The target is a four-helix bundle protein from Actinokineospora bangkokensis, or possibly one domain of it. The site is a mostly helical surface where a hydrophobic patch lies among charged and polar side chains, and the binder is a 123-residue nanobody.

Target sequence: MVFAKTYGGDVLASSSAGAIPGALATAARHRDRFVMAGHIDPYDDTVFNRVQLGVLVEEFEQLGELCDAEQVEALRELIGLARVAMGKVHATLLFSGD

Starting nanobody: QVKLEESGGGSVQAGGSLRLSCAASGHTSNIYSMGWFRQVPGKEREGVARIIVKLDFPWYADSVRDRFTISQDNAKNTVYLQMNSLKLEDTAIYYCTLLQRIDGRVRYGEEVWGQGTQVTVSS

Folding the sequences together gives this model.
């Protein structure tokens, strides 16, 4: 599950698209390129603030070039969530593990 | 065009420390990241550490995590690699690398490379 959240913990938007784990695994195989996306821990929570999200969006856009069509659609959803979080002061994007 | 100048290599006994420096000059306004690869002669180059300069955010290869630290001085367009607890297997030529962002895209696979500096660890 991935959540765009306010500072107070309210969920602005979320995604559980089935291709998210596969897209993030691709980033993890290329951690020297996709430093922010490769940082996401599939077994624990990873949180990104607004400044980090600017870089993460750039990584997701280029990561799609290594992904299949379903993974590209999942990345598009993740970019959408990131932009929702970037639009609110102190909002974050949470990648929830297990 | 961007040029990289490396320094700080040399010989040290196992357990010792070295600090590498790499200064970027020329057209530096579009730097995305800087870092190091290393190569043992006859083997493939491997990534060692990288920093996303805008975020001051580092990445480390597993083999050097907790022993090496990458840092930067933005005013000088310079990155440093502090190498502690050096092991025999850290012996290699260390190449500074730089990735640029051009037209909104990071130019992966089009790294600018330094000349390389030898690091030798002996027992």
């Amino acid at each position: 599950m991935v959540f765009a959240k306010t500072y107070g913990g309210d969920v602005l938007a979320s995604s559980s698209a089935g291709a998210i784990p596969g897209a993030l695994a691709t980033a993890a195989r290329h951690r020297d390129r996709f430093v922010m996306a490769g940082h996401i821990d599939p077994y624990d929570d990873t949180v990104f603030n607004r400044v980090q999200l600017g870089v993460l969006v750039e990584e997701f856009e280029q990561l799609g070039e290594l992904c299949d069509a379903e993974q590209v659609e999942a990345l598009r959803e993740l970019i959408g969530l990131a932009r929702v979080a970037m639009g609110k002061v102190h909002a974050t994007l949470l990648f929830s593990g297990d | 065009q961007v040029k990289l100048e490396e320094s700080g290599g040399g010989s040290v006994q196992a357990g010792g420390s070295l600090r590498l420096s790499c200064a970027a000059s020329g057209h530096t306004s579009n730097i995305y990241s800087m870092g190091w690869f290393r190569q043992v002669p006859g083997k493939e180059r491997e990534g060692v550490a990288r920093i996303i300069v805008k975020l001051d955010f580092p990445w480390y290869a597993d083999s050097v995590r907790d022993r090496f630290t990458i840092s930067q001085d933005n005013a000088k367009n310079t990155v440093y690699l502090q190498m502690n607890s050096l092991k025999l297997e850290d012996t290699a030529i260390y190449y500074c690398t730089l990735l640029q962002r051009i037209d909104g895209r990071v130019r992966y696979g089009e790294e600018v490379w330094g000349q390389g500096t030898q690091v030798t660890v002996s027992s």

All structures and binding outcomes here are computational predictions, and none has been measured. Numbering is sequential along each chain and follows no antibody scheme.

At the start, the nanobody's CDR2 loop covers target V35, M36 and their neighbours, CDR1 touches target V55, and CDR3 reaches target R33, F34, E58, Q62 and E65. Each candidate changes the baseline, the best nanobody so far, and is compared with it.

## Candidate 1: K54I/L55V/V106I

Binder K54 has no stable contact, L55 lies against target M36, V51, Q52 and V55, and binder V106 makes a backbone hydrogen bond to target Q62. Together, the changes are predicted to boost binding, and they enter the baseline.

Binder V55 gives up target M36, while I54 grazes target V55 and binder I52 now also meets it. The backbone bond survives. A closer hydrophobic fit may be responsible, but no single change can take the credit.

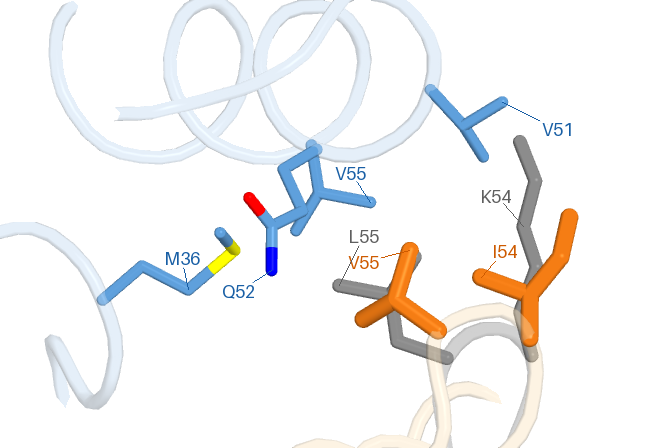
L55V and K54I beside target M36, V51, Q52 and V55, with old side chains gray, new ones orange and target residues blue. The close-ups each come from a single predicted structure, whose polar contacts are dashed; the description keeps to bonds found in a majority of the models.

## Candidate 2: Y32S/F57Y/I106F

Binder Y32 touches target V55 and hydrogen-bonds to E59. Binder F57 covers target V35, M36 and H39, and I106 bonds to target Q62. Predicted affinity falls sharply, and no reliable pose emerges. Losing a ring or putting a hydroxyl on the hydrophobic patch could each contribute.

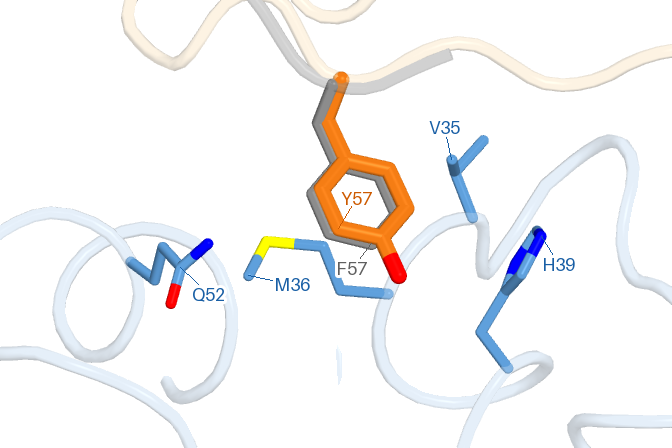
F57Y near target V35, M36, H39 and Q52.

## Candidate 3: R105S

Binder R105 rests on target Q62 and forms a salt bridge with E65. Serine is predicted to be severely damaging, leaving the binding mode uncertain. It probably lacks both the reach and the charge to engage that glutamate.

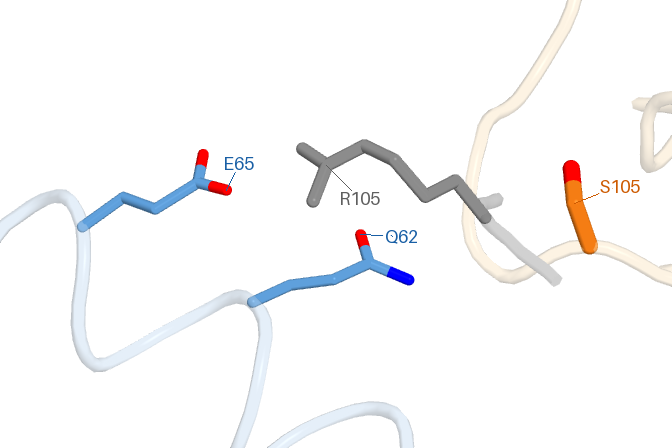
R105S beside target Q62 and E65.

## Candidate 4: V55M/R105L/I106A

Binder V55 contacts target V51, Q52 and V55, while R105 pairs with target E65 and I106 bonds to target Q62. The combination is predicted to diminish binding greatly. No dependable complex is modelled, though leucine's inability to form the salt bridge is a plausible cause.

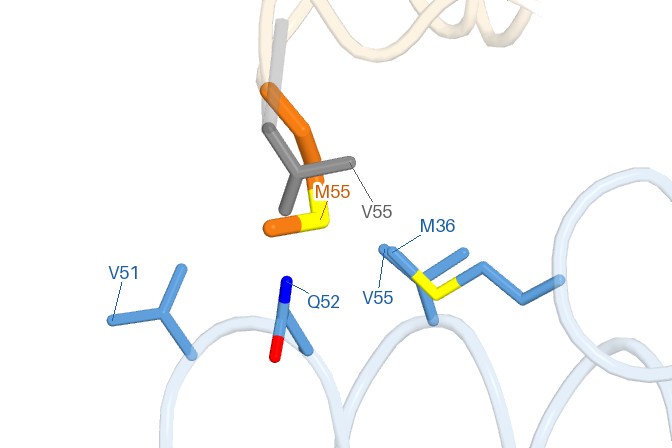
V55M among target M36, V51, Q52 and V55.

## Candidate 5: Y108L

Binder Y108 sits against target R33, F34 and Q62 and hydrogen-bonds to the R33 backbone. With leucine, predicted affinity falls steeply. L108 keeps the same neighbours but loses the bond, and gains elsewhere do not compensate. The spot seems to prefer tyrosine's flat ring and polar tip.

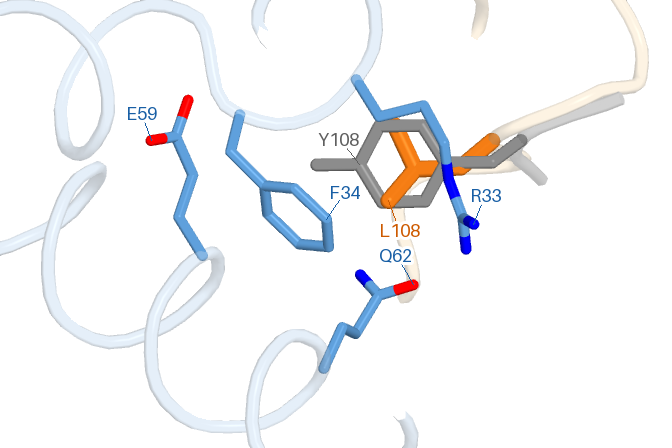
Y108L beside target R33, F34, E59 and Q62.

## Candidate 6: V55L/Y108L/E110A

Binder V55 meets target V51, Q52 and V55, Y108 meets target R33, F34 and Q62, and binder E110 has no lasting partner. These changes are predicted to be highly damaging. L55 regains target M36, L108 touches target R33, F34 and L66, and binder E111 forms a salt bridge with target R33. The missing tyrosine may outweigh these additions.

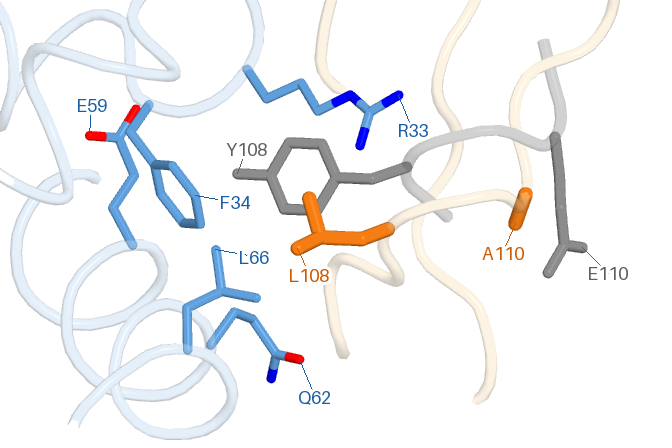
Y108L and E110A with target R33, F34, Q62 and L66.

## Candidate 7: S33L

Binder S33, in CDR1, makes no stable contact. Leucine is predicted to be advantageous and joins the baseline.

L33 reaches target V35, probably burying nonpolar surface that the small, polar serine leaves uncovered. Binder I54 also settles against target V55, while binder V55 releases target Q52.

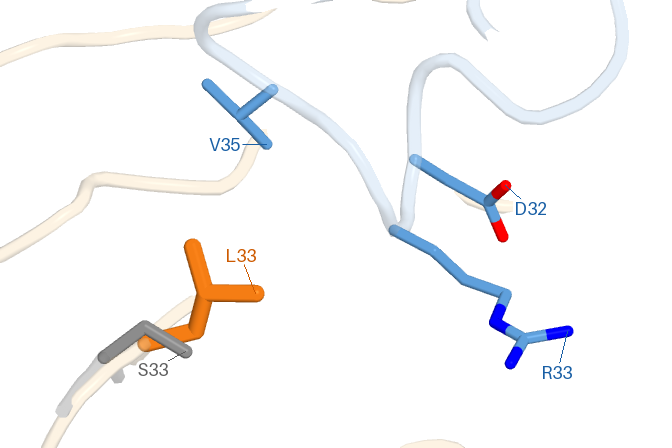
S33L near target D32, R33 and V35.

## Candidate 8: I54L/R105E/Y108M

Binder I54 touches target V55, R105 pairs with target E65, and Y108 lies on target R33, F34 and Q62. Predicted affinity falls. M108 keeps those neighbours, but L54 only skims its partner, the salt bridge disappears, and binder I106 loses its bond to target Q62. Charge repulsion may contribute, although the contacts do not explain why the loss is milder than with R105S.

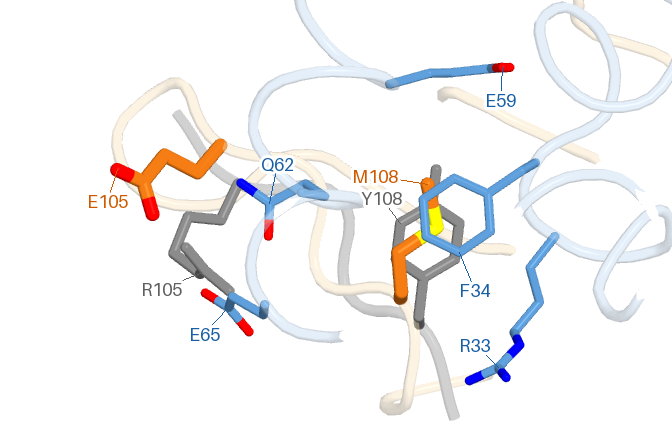
Y108M and R105E with target R33, F34, Q62 and E65.

## Candidate 9: L99T/Y108L/E111D

Binder L99 and E111 have no steady partners, whereas Y108 contacts target R33, F34 and Q62. This set is predicted to diminish binding heavily. T99 and D111 remain uninvolved and L108 keeps the same neighbours. Candidate 5 makes the lost tyrosine the leading suspect.

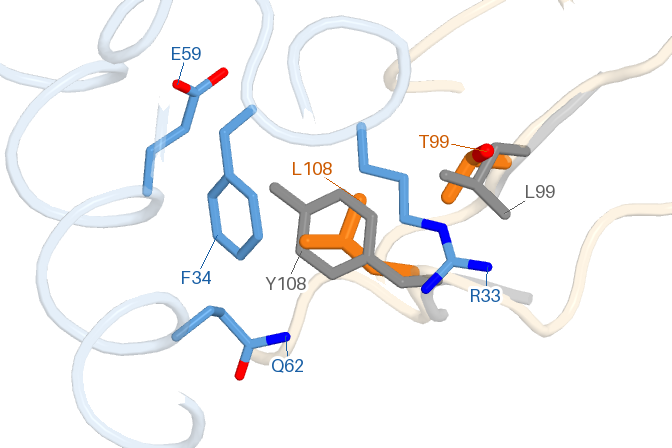
Y108L and L99T with target R33, F34, E59 and Q62.

## Candidate 10: V55I/W59Q/R105L

Binder V55 touches target V51 and V55, W59 spans target R31, D32 and V35, and R105 pairs with target E65. Predicted affinity falls far below the baseline, with no trustworthy pose. Removing both a broad ring and a salt bridge likely weakens separate parts of the interface.

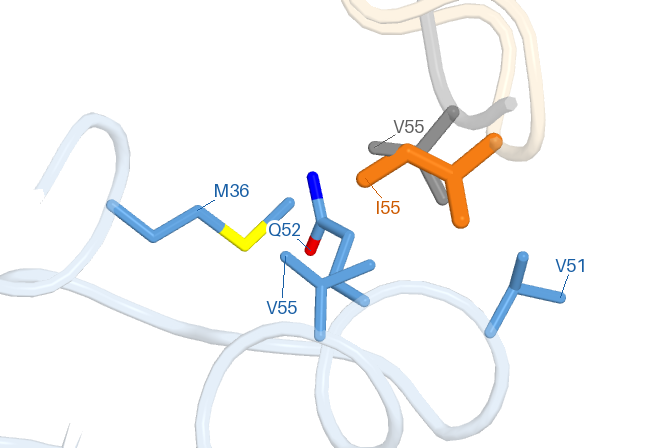
V55I among target M36, V51, Q52 and V55.

## Candidate 11: R50Y/R105Q/Y108E

Binder R50 hydrogen-bonds to the backbone of target D32, R105 pairs with target E65, and Y108 adjoins target R33, F34 and Q62. The changes are predicted to be very damaging, and the nanobody cannot be placed with confidence. Shifting toward negative charge may suit this acid-rich site poorly.

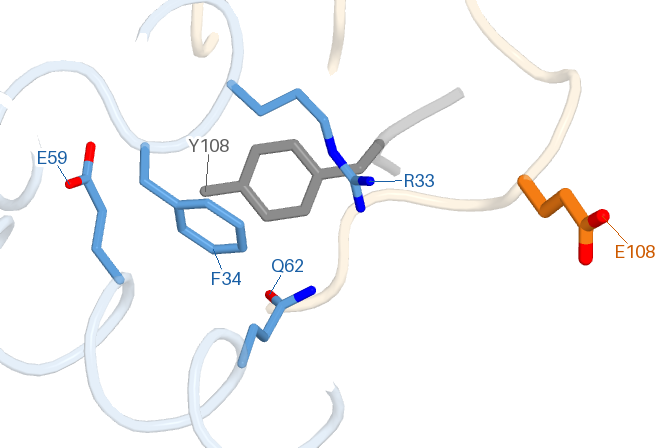
Y108E, laid onto the baseline pose, near target R33, F34, E59 and Q62.

## Candidate 12: V55K/W59R/I106Y

Binder V55 covers target V51 and V55, W59 covers target R31, D32 and V35, and I106 bonds to target Q62. A large fall in predicted affinity follows. The pose is unresolved, but burying charges against the target's valines would probably be costly.

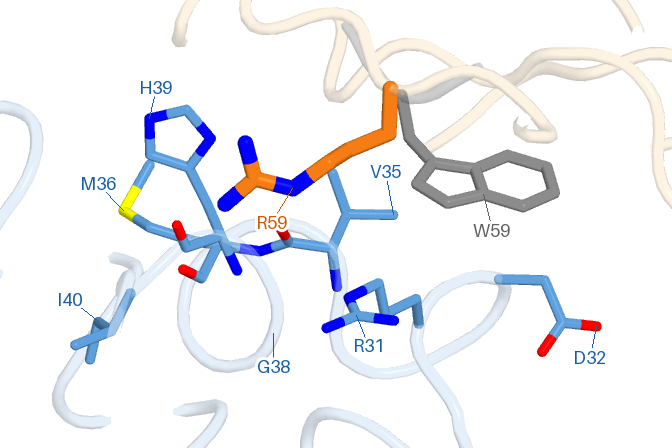
W59R, laid onto the baseline pose, near target R31, D32, V35 and M36.

## Candidate 13: Y32K/R50N/Y108M

Binder Y32 and R50 hydrogen-bond to target E59 and D32, respectively, and Y108 rests on target R33, F34 and Q62. Replacing them is predicted to diminish binding drastically. No convincing pose remains, perhaps because all three loops lose support at once.

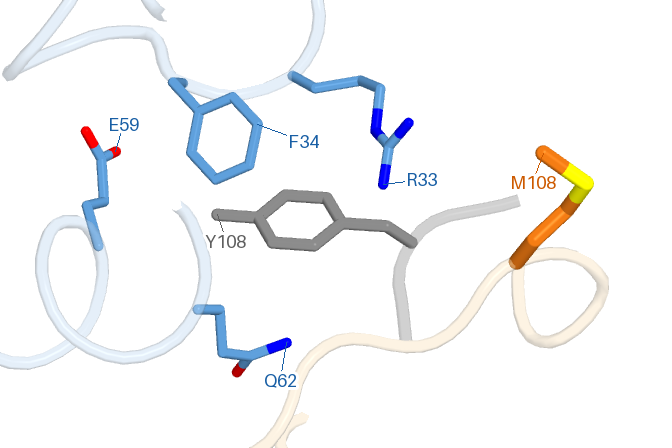
Y108M, laid onto the baseline pose, near target R33, F34, E59 and Q62.

## Candidate 14: I52F/F57L/W59Y

Binder I52, F57 and W59 surround target V35, with F57 also on target M36 and H39. Predicted affinity falls greatly. F52 keeps the isoleucine's partners, but L57 moves to target Q52, Y59 takes over the former contacts of F57, and binder Y32 loses its bond to target E59. The patch apparently needs the matching shape as well as hydrophobicity.

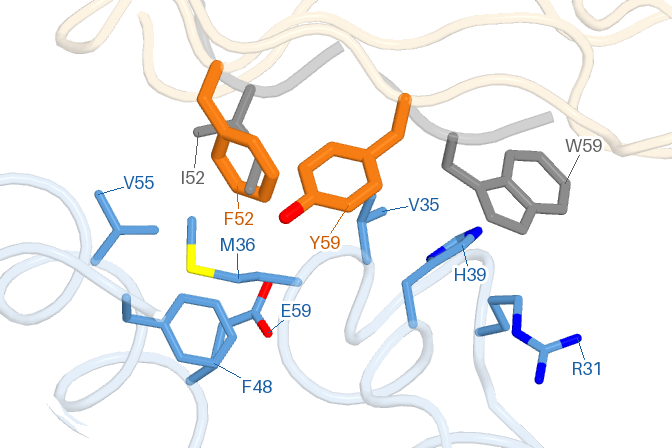
I52F and W59Y with target R31, V35, M36, H39 and V55.

## Candidate 15: F57I/P58E/W59K

Binder F57 and W59 lie against target V35 and its neighbours, while binder P58 only brushes that valine. This trio is predicted to be severely damaging and yields no reliable complex. Stripping away both rings while adding charges likely spoils the nonpolar fit.

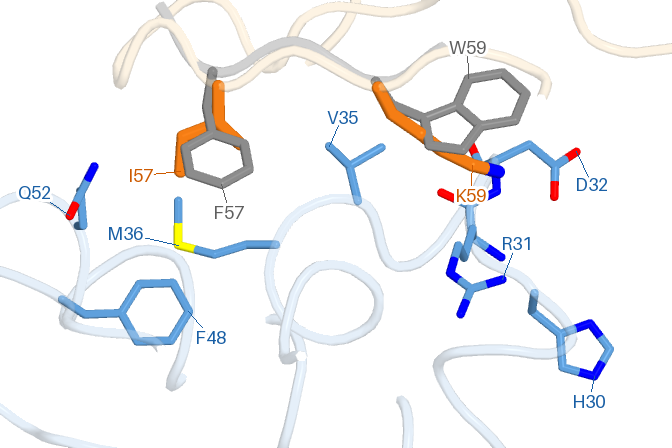
F57I and W59K, laid onto the baseline pose, near target R31, D32, V35 and M36.

## Candidate 16: R105S

Serine again replaces binder R105, the partner of target Q62 and E65, now with L33 present. Predicted affinity falls steeply. S105 makes no stable contact, and a new one between binder I106 and target E58 does not appear to replace the salt bridge.

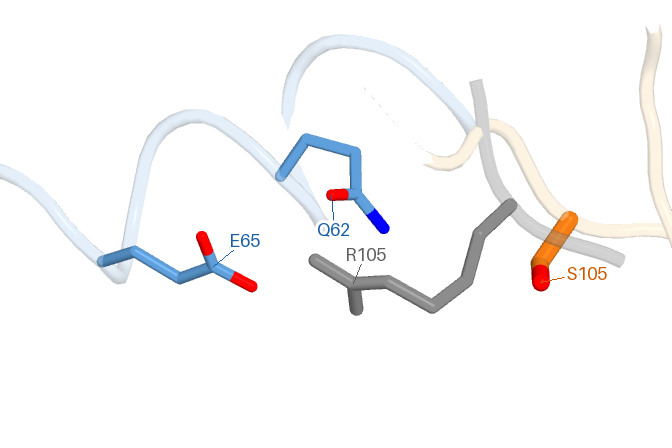
R105S with target Q62 and E65.

## Candidate 17: R105N

Asparagine replaces the same arginine on target Q62 and E65. It is predicted to diminish binding greatly. N105 finds no lasting partner, which suggests that polarity cannot substitute for length and positive charge.

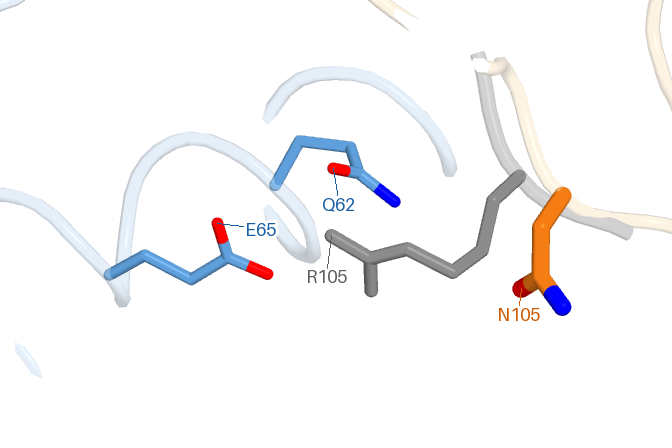
R105N beside target Q62 and E65.

## Candidate 18: P58N

Binder P58 makes only glancing contact with target V35. Asparagine is predicted to be damaging. Its contact is just as faint, so contacts offer no explanation. Proline's rigidity may help position the rings on either side.

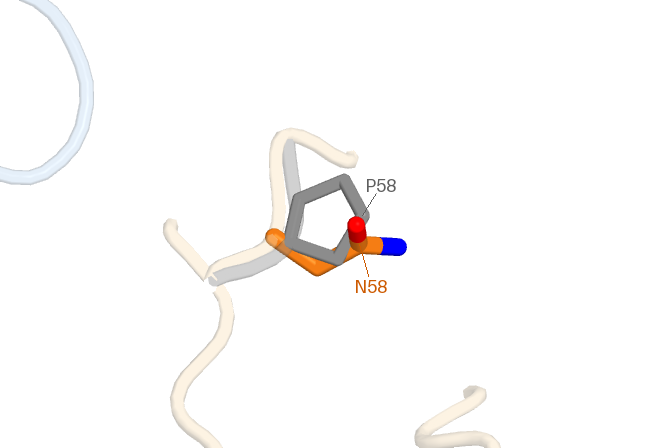
P58N, with no target residue close enough to be drawn.

## Candidate 19: I54F/P58N/I106V

Binder I54 rests on target V55, P58 grazes target V35, and I106 bonds to target Q62. Predicted affinity falls sharply. V106 keeps the backbone bond, but F54 only skims target V51 and V55, and target M36 switches from binder I52 to binder V55. Altered CDR2 packing may compound the cost of losing proline.

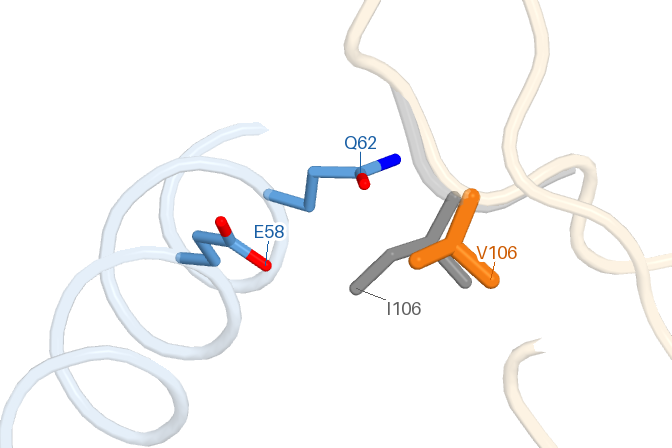
I106V near target E58 and Q62.

## What the predictions favor

The best design is candidate 7, which carries S33L/K54I/L55V/V106I. Its predicted binding is far better than that of the starting nanobody, and its interface is modelled with moderate confidence.

Final nanobody: QVKLEESGGGSVQAGGSLRLSCAASGHTSNIYLMGWFRQVPGKEREGVARIIVIVDFPWYADSVRDRFTISQDNAKNTVYLQMNSLKLEDTAIYYCTLLQRIDGRIRYGEEVWGQGTQVTVSS

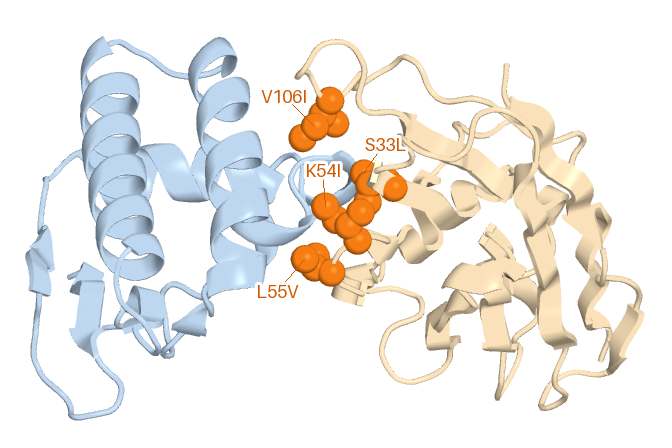
The final complex, with the target pale blue, the binder pale orange and side chains that differ from the start as orange spheres.

The predictions favor a closely fitted hydrophobic cover over target V35, M36, V51 and V55. On the binder, this means leucine at 33, aliphatic side chains at 52, 54 and 55, and aromatic F57 and W59 flanking P58. Of these, only L33 and P58 are supported by single changes.

In CDR3, they favor a long, positive R105 to reach target E65, and tyrosine at 108 against target R33, F34 and Q62. Binder position 106 bonds through its backbone with either valine or isoleucine. Binder Y32, R50 and R101 add polar links to target E59, D32 and E58, respectively, though none is tested alone.

The predictions disfavor short or acidic residues at binder position 105 and leucine at 108. Less certainly, they also disfavor charges over the hydrophobic patch and the loss of the CDR2 rings that cover it.